A binder for this site on the tryptophan-rich protein (DUF2389) from Photobacterium faced a mixed chemical problem. The surface consisted largely of loops, where charged side chains and backbone groups lay beside a methionine, a valine and a tryptophan. Covering nonpolar groups is generally favorable, but a polar group stripped of water needs a new partner. All the structures and outcomes described here were predicted by a model, and none was measured in an experiment.

The target sequence: MANPVNPKALLHSKWTKVVVDNKEKHFEIVTVLFNDNQQVEKCVIQAVMTNRLYDIKWQDLKDDQSWLIGWN

The starting minibinder, of 84 residues: MSEKEKIIKKLKKEAEELIKKLEKMIKGKGLSKRFRKMQEKKLDNKKSVLKMAEKLDPDEYIGILEEGIDHLKDQIEEIEKALQ

In silico complex, binder last:
């Protein structure tokens, strides 16, 4: 199964990690940068409890075995 | 009171009790200045997140409260280990 992800609506979106690592469960997208071809060049997600930042491939969010839309 | 409101009240009380315990532990003797400052910053961040989450939908707030409580408990254990 896949999450519907629109990169133009990605900034500030809320996410829950299905398999919790580092005891970080709830996340928010804090940076989305587009290149000249209107493709996502940079995507940064933040763990809300620790403030740790992670560079991710935005397409990883499509995997509903890894990510749930929203905070659950 | 709804079922979700009852859950939120219980979780908020638990989080508040853990926060008070952490504040006491951080103010106590036995911690280096650097470690104490680090723990204060970590606790302040969690308190800020939990305060902001009060404005969220009940299901979102419950999720944030549960994660927050887990992190608060881990912080207590971290400080207890440092005091040994």
């Amino acid at each position: 199964m896949a999450n519907p992800v629109n990169p133009k609506a990605l900034l500030h979106s809320k996410w829950t990690k299905v398999v919790v690592d580092n005891k970080e469960k709830h996340f928010e997208i804090v940076t989305v940068l587009f290149n000249d071809n209107q493709q996502v060049e940079k995507c940064v997600i933040q763990a809300v409890m620790t403030n740790r930042l992670y560079d991710i491939k935005w397409q990883d969010l499509k995997d509903d075995q890894s990510w749930l839309i929203g905070w659950n | 009171m709804s079922e979700k409101e009852k859950i939120i009240k219980k979780l908020k009380k638990e989080a508040e009790e853990l926060i008070k315990k952490l504040e006491k532990m951080i103010k106590g003797k036995g911690l280096s200045k650097r470690f104490r400052k680090m723990q204060e910053k970590k606790l302040d961040n969690k308190k800020s997140v939990l305060k902001m989450a009060e404005k969220l939908d009940p299901d979102e707030y419950i999720g944030i409260l549960e994660e927050g409580i887990d992190h608060l408990k881990d912080q207590i254990e971290e400080i207890e280990k440092a005091l040994q």

From helix 2, the binder's Asn45 and Val49 met the region around target Met49, while Leu56, in the following loop, rested against target Trp71. Helix 3 supplied Glu60, Ile64, Glu67, His71 and Asp74. This binder was the first template, meaning the best design so far, on which each new design was built.

## Design 1: Glu67→Ala

Changing Glu67→Ala in helix 3 gave a far poorer predicted binder. The glutamate had hydrogen-bonded to the backbone of target Lys25 and His26 and to the His26 side chain, while lying against Lys25 and Met49. Alanine's methyl group could make none of those bonds, which probably explained why the model found no reliable placement for the binder.

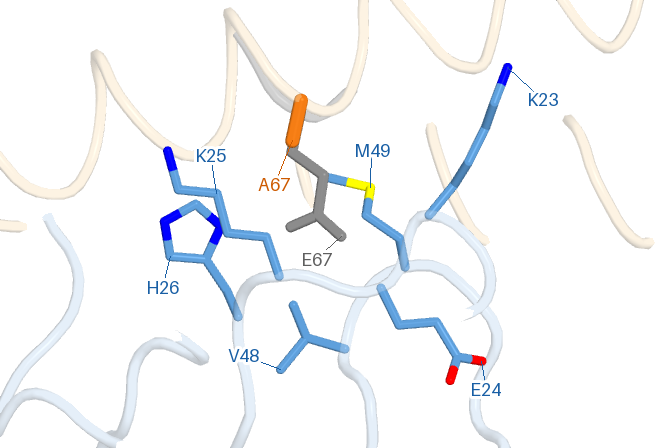
Glu67→Ala laid onto the template's pose, with the old side chain gray, the new one orange and target residues, including Lys25, His26 and Met49, blue. Each close-up shows one of several predicted models, with close polar atoms joined by dashes; the text follows the consensus of the predictions, so the two can differ.

## Design 2: Glu60→Ile and His71→Tyr

With Glu60→Ile and His71→Tyr, both in helix 3, predicted binding was much weaker. Glu60 had formed a salt bridge with target Lys14 and touched target Trp71. The binder's His71 had hydrogen-bonded to the backbone of target Lys23 and leaned on Lys23 and Met49. No dependable complex emerged, and the effects of the two changes could not be separated.

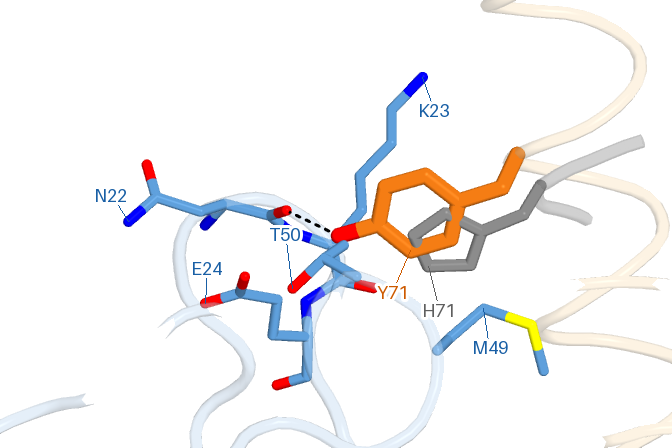
His71→Tyr, with target Lys23, Met49 and Thr50.

## Design 3: Asp59→Gly and Asp74→Arg

The helix 3 pair Asp59→Gly and Asp74→Arg was strongly disfavored by the calculation. Asp59 had only grazed target Trp71, whereas Asp74 had made a salt bridge with target Lys23. The binder's position now became uncertain. Glycine might have loosened the helix, arginine might have repelled the lysine, or both.

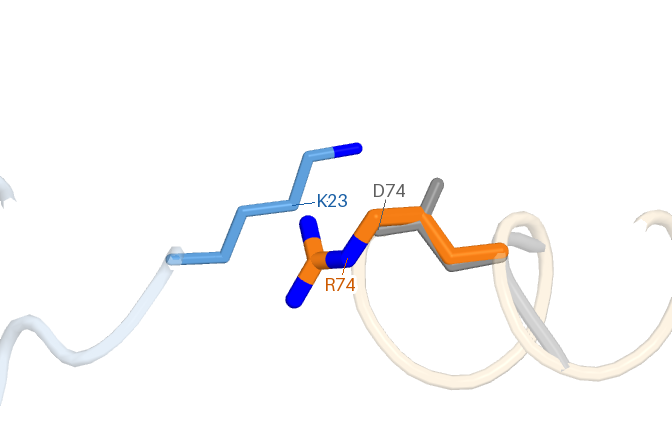
Asp74→Arg laid onto the template's pose, beside target Lys23.

## Design 4: Gly63→Ser

The design carrying Gly63→Ser, in helix 3, outperformed the template in silico. Glycine had scarcely reached target His26 and Asn72. Serine touched both and hydrogen-bonded to the Asn72 backbone, although binder Glu60 lost its contact with target Trp71. A small hydroxyl-bearing side chain apparently suited this polar gap, and the design became the template.

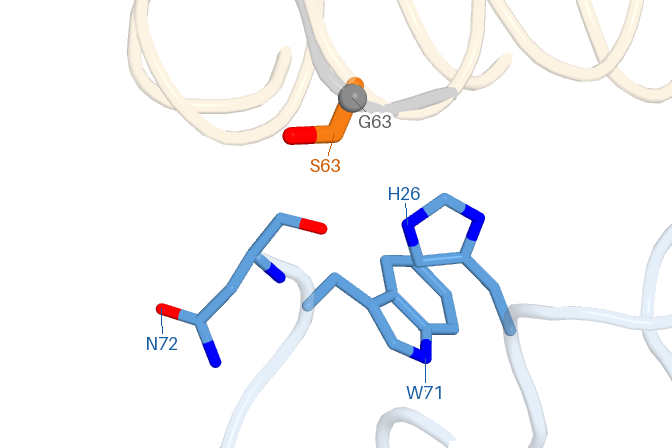
Gly63→Ser, with target His26, Trp71 and Asn72.

## Design 5: Tyr61→His and Ser63→Thr

Making Tyr61→His and Ser63→Thr in helix 3 produced a better predicted binder. Neither residue at position 61 engaged the target consistently. Threonine kept serine's contacts and added a hydrogen bond to target His26, while binder Met52 settled against target Trp71. Its extra methyl group may have helped orient the hydroxyl, but an indirect contribution from His61 could not be excluded. Both changes were carried into the new template.

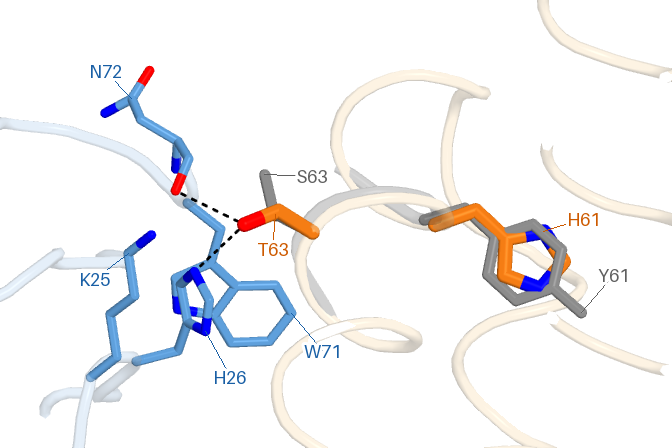
Ser63→Thr and Tyr61→His, with target His26, Trp71 and Asn72.

## Design 6: Thr63→Tyr

After Thr63→Tyr, predicted binding was weaker. The ring lay against target Trp71 and Asn72, but threonine's hydrogen bonds to His26 and the Asn72 backbone were gone. Target Trp71 also exchanged its contact with binder Met52 for one with Glu60. Tyrosine presumably held its hydroxyl too far out for the same partners, and the template kept threonine.

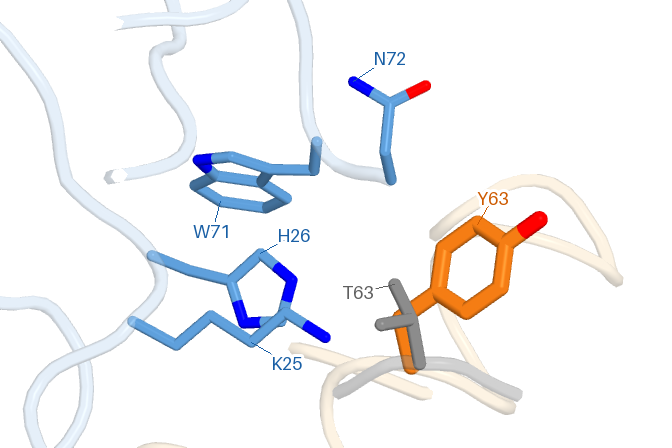
Thr63→Tyr, with target His26, Trp71 and Asn72.

## Design 7: Asp74→Arg

On its own, Asp74→Arg made the design far less likely to bind, by the model. The aspartate that had paired with target Lys23 was gone, and no convincing bound arrangement remained. Placing a long, positive side chain next to a lysine was a plausible cause. This change could therefore have accounted for design 3 even without the glycine.

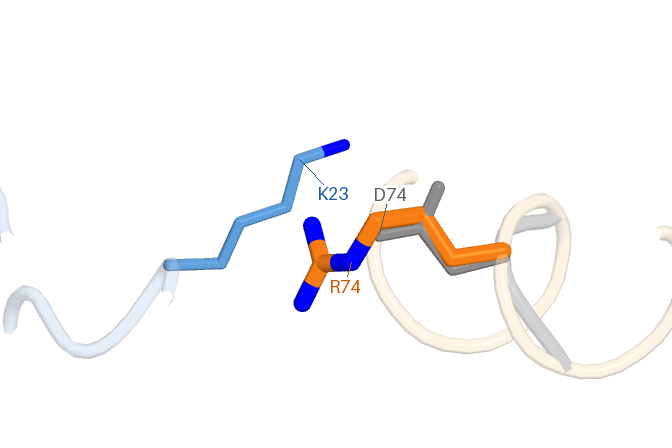
Asp74→Arg superimposed on the template's pose, with target Lys23.

## Design 8: Asn45→His and Ile64→Val

Combining Asn45→His in helix 2 with Ile64→Val in helix 3 left predicted binding about the same. Asparagine had hydrogen-bonded to target Asn51 and the Met49 backbone; histidine instead bonded to the target's Val48 backbone and rested on Asn51. Isoleucine had fitted against target His26 and Trp71, which the shorter valine only brushed, along with Met49. The changes were either both tolerated or offset each other, and neither was kept.

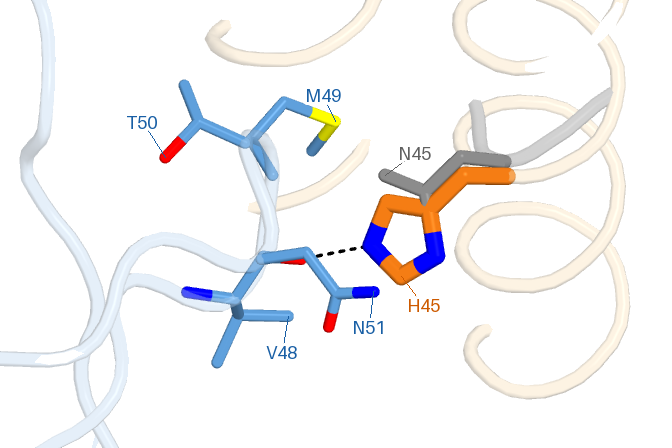
Asn45→His, with target Val48, Met49, Thr50 and Asn51.

## Design 9: Glu67→Asp and Gly68→Asp

The design with Glu67→Asp and Gly68→Asp, neighbors in helix 3, underperformed in silico by a wide margin. Glu67 had hydrogen-bonded to target His26 and the Lys25 backbone, and Gly68 had lain just within reach of target Met49. Neither aspartate held a lasting contact. The binder shifted, losing the hydrogen bonds of its Asn45 and the contact between its Val49 and target Val48, so the disturbance extended to helix 2.

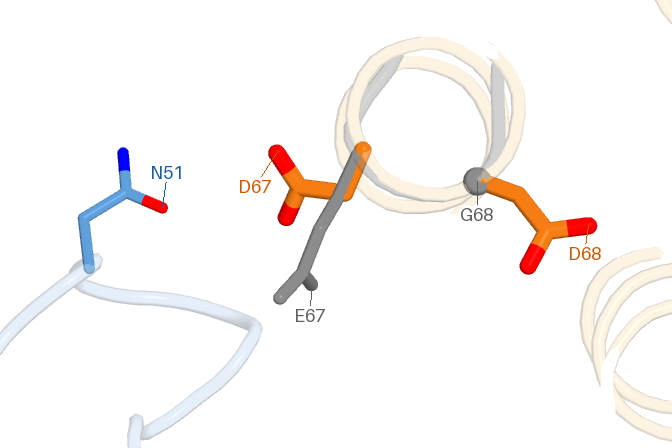
Glu67→Asp and Gly68→Asp, with the old binder laid onto the new pose and target Asn51 drawn.

## Design 10: Asp74→Leu

The calculation neither favored nor disfavored Asp74→Leu, so the template stood. Leucine gave up the salt bridge but still lay against target Lys23, whose side chain is hydrocarbon for most of its length. The salt bridge thus seemed dispensable, suggesting that arginine's trouble had come from its own charge or length more than from the missing aspartate.

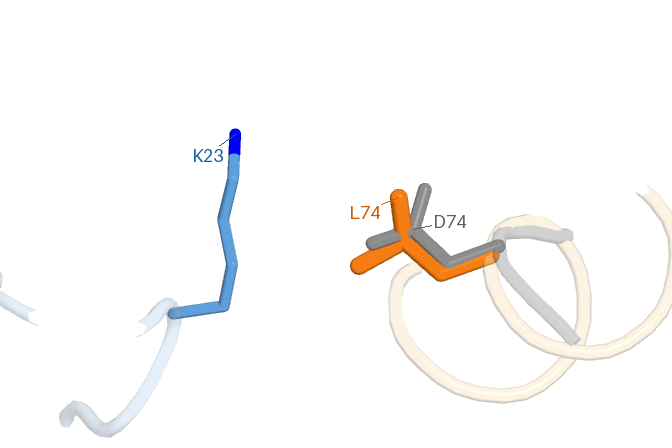
Asp74→Leu, beside target Lys23.

## Design 11: Glu67→Tyr and His71→Glu

Together, Glu67→Tyr and His71→Glu yielded a much poorer predicted binder. Both original residues had hydrogen-bonded to the backbone of the target loop containing Lys23 and Lys25, and both had touched target Met49. With a bulky ring in place of the acid and an acid in place of the imidazole, the model could not place the binder with confidence. The share of each change remained unknown.

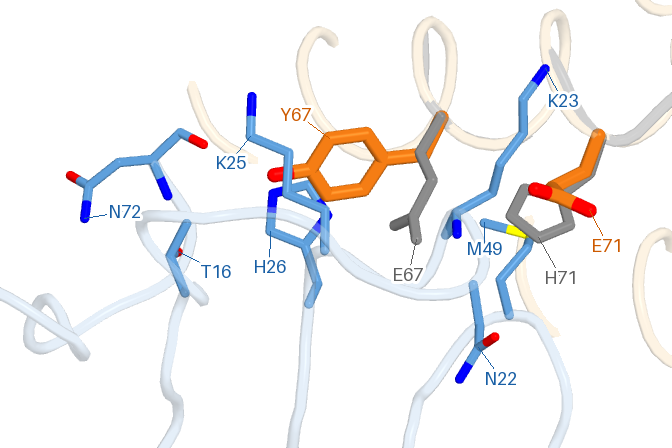
Glu67→Tyr and His71→Glu laid onto the template's pose, with target Lys23, Lys25, His26 and Met49.

## Design 12: Thr63→Gly

The reversion Thr63→Gly was disfavored by the calculation. The hydrogen bonds to target His26 and the Asn72 backbone disappeared, leaving only faint contact, although binder Glu60 regained its touch on target Trp71. Because His61 stayed in place, this comparison showed that threonine itself contributed. Glycine apparently offered too little here, where tyrosine had offered too much.

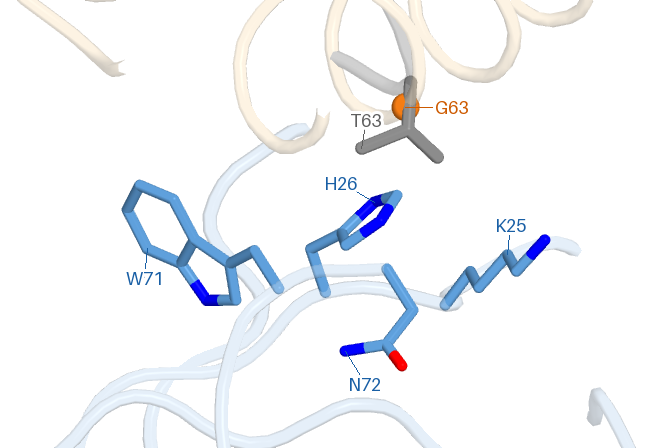
Thr63→Gly, with target His26, Trp71 and Asn72.

## Design 13: Glu67→Lys

Reversing a charge with Glu67→Lys made predicted binding far weaker. Glutamate's carboxylate had been suited to accepting hydrogen bonds from target His26 and the Lys25 backbone. A charged lysine side chain could only donate them, and might also have been repelled by the target's nearby lysines. The model gave no trustworthy complex.

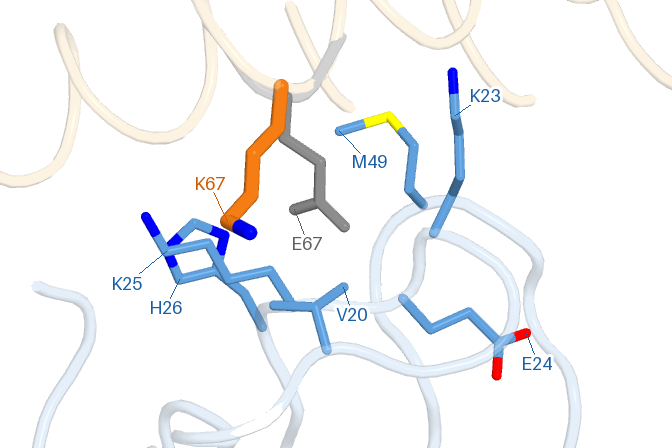
Glu67→Lys laid onto the template's pose, with target Lys23, Lys25, His26 and Met49.

## Design 14: His71→Leu

By the model, His71→Leu left the design much less likely to bind. Leucine still touched target Lys23 and Met49 but lacked the hydrogen bond to the Lys23 backbone. Elsewhere, binder Asn45 lost both its hydrogen bonds and Met52 left target Trp71, while Glu60 gained packing against target Lys14 and Trp71. Nonpolar contact seemed insufficient here, perhaps because histidine's bond helped align the whole binder.

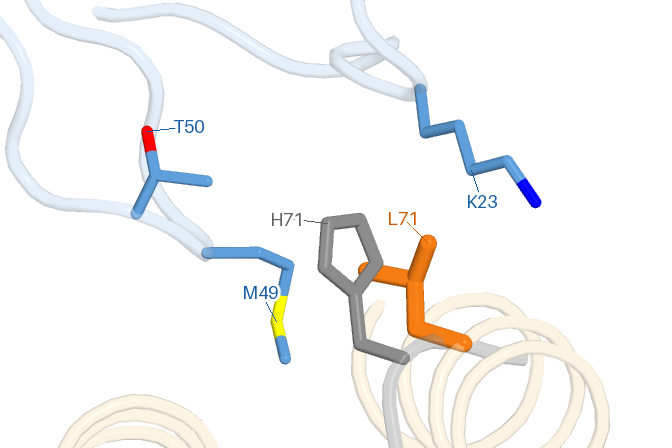
His71→Leu, with target Lys23, Met49 and Thr50.

## Design 15: Glu67→Asp

With Glu67→Asp alone, the design roughly matched the template in silico and was not carried forward. The shorter acid lost the bond to the target's Lys25 backbone but still hydrogen-bonded to His26 and touched Met49. A carboxylate within reach of His26 therefore appeared sufficient. This pointed to Gly68→Asp, by itself or combined with the neighboring aspartate, as the likely problem in design 9.

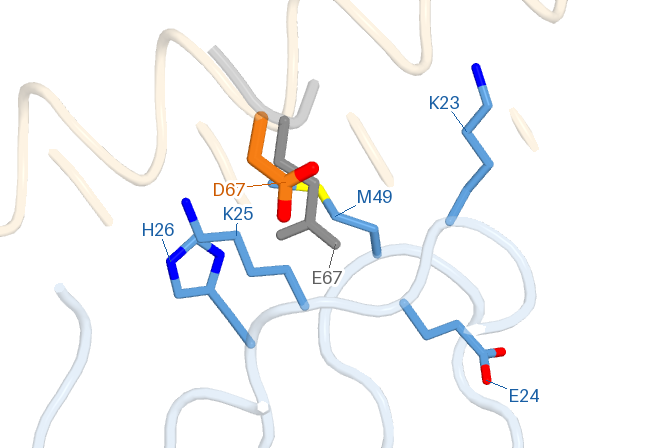
Glu67→Asp, with target Lys25, His26 and Met49.

## Design 16: Glu60→Val

Predicted binding was stronger with Glu60→Val, near the start of helix 3. The salt bridge to target Lys14 gave way to packing against target Trp71 and Asn72. Covering the indole ring with a compact nonpolar group may have been worth more than an ion pair competing with water.

Other contacts moved too. Binder Asn45 exchanged its hydrogen bond to target Asn51 for one to the Val48 backbone, and binder Glu67 and His71 reached target Glu24 and Thr50, respectively. Binder Thr63 lost its packing against target His26, as did Ile64 against target Trp71. This design became the template.

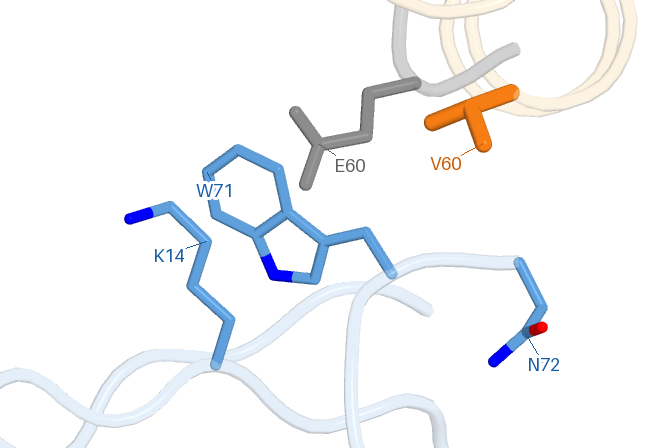
Glu60→Val, with target Lys14, Trp71 and Asn72.

## Design 17: Glu67→Leu

The change Glu67→Leu was heavily disfavored by the calculation. Leucine retained only a contact with target Lys25, losing all of glutamate's hydrogen bonds. Binder Thr63 also lost its hydrogen bonds, and binder Lys46 parted from target Met49. New contacts from Thr63 to target Lys25 and from Asp70 to target Lys23 evidently did not make up for the missing carboxylate.

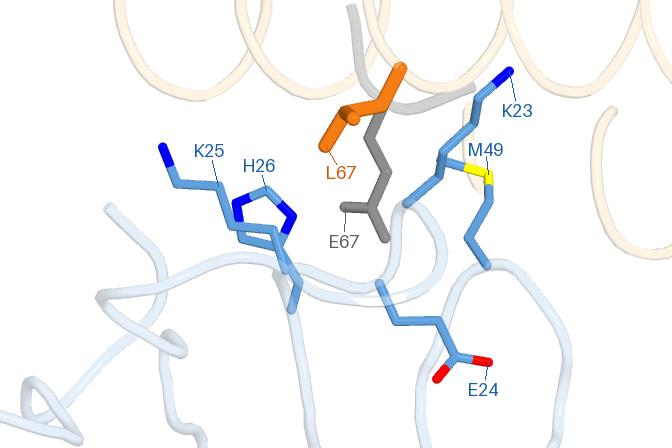
Glu67→Leu, with target Glu24, Lys25, His26 and Met49.

## What the predictions favored

The best overall was design 16, a far better predicted binder than the start, with a confidently modelled interface. It carried Glu60→Val, Tyr61→His and Gly63→Thr.

Its sequence: MSEKEKIIKKLKKEAEELIKKLEKMIKGKGLSKRFRKMQEKKLDNKKSVLKMAEKLDPDVHITILEEGIDHLKDQIEEIEKALQ

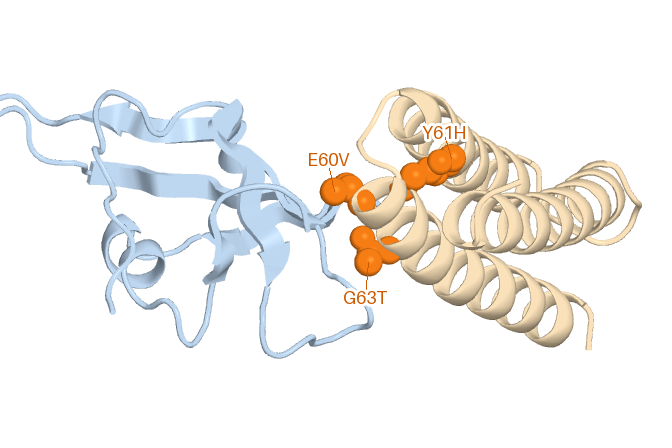
The whole final complex, with the target pale blue, the binder pale orange and the side chains that differ from the start as orange spheres.

The predictions favored a binder whose helix 3 supplied hydrogen-bond partners to the target stretch from Lys23 to His26. Position 67 called for an acid, either glutamate or aspartate, while alanine, leucine and lysine were strongly disfavored. At position 71, histidine combined a backbone hydrogen bond with packing, and leucine's packing alone fell far short. Position 63 did best with a small hydroxyl-bearing residue between target His26 and Asn72, and less well with glycine or tyrosine.

Around that polar center, the modelled interface covered the target's nonpolar groups. Valine was preferred to glutamate at binder position 60, joining Met52 and Leu56 on target Trp71, while binder Val49 covered target Val48 and Met49, though positions 49, 52 and 56 were never varied. Beside target Lys23, position 74 accepted aspartate or leucine. The predictions argued against arginine there and, less directly, against aspartate in place of binder Gly68, next to target Met49.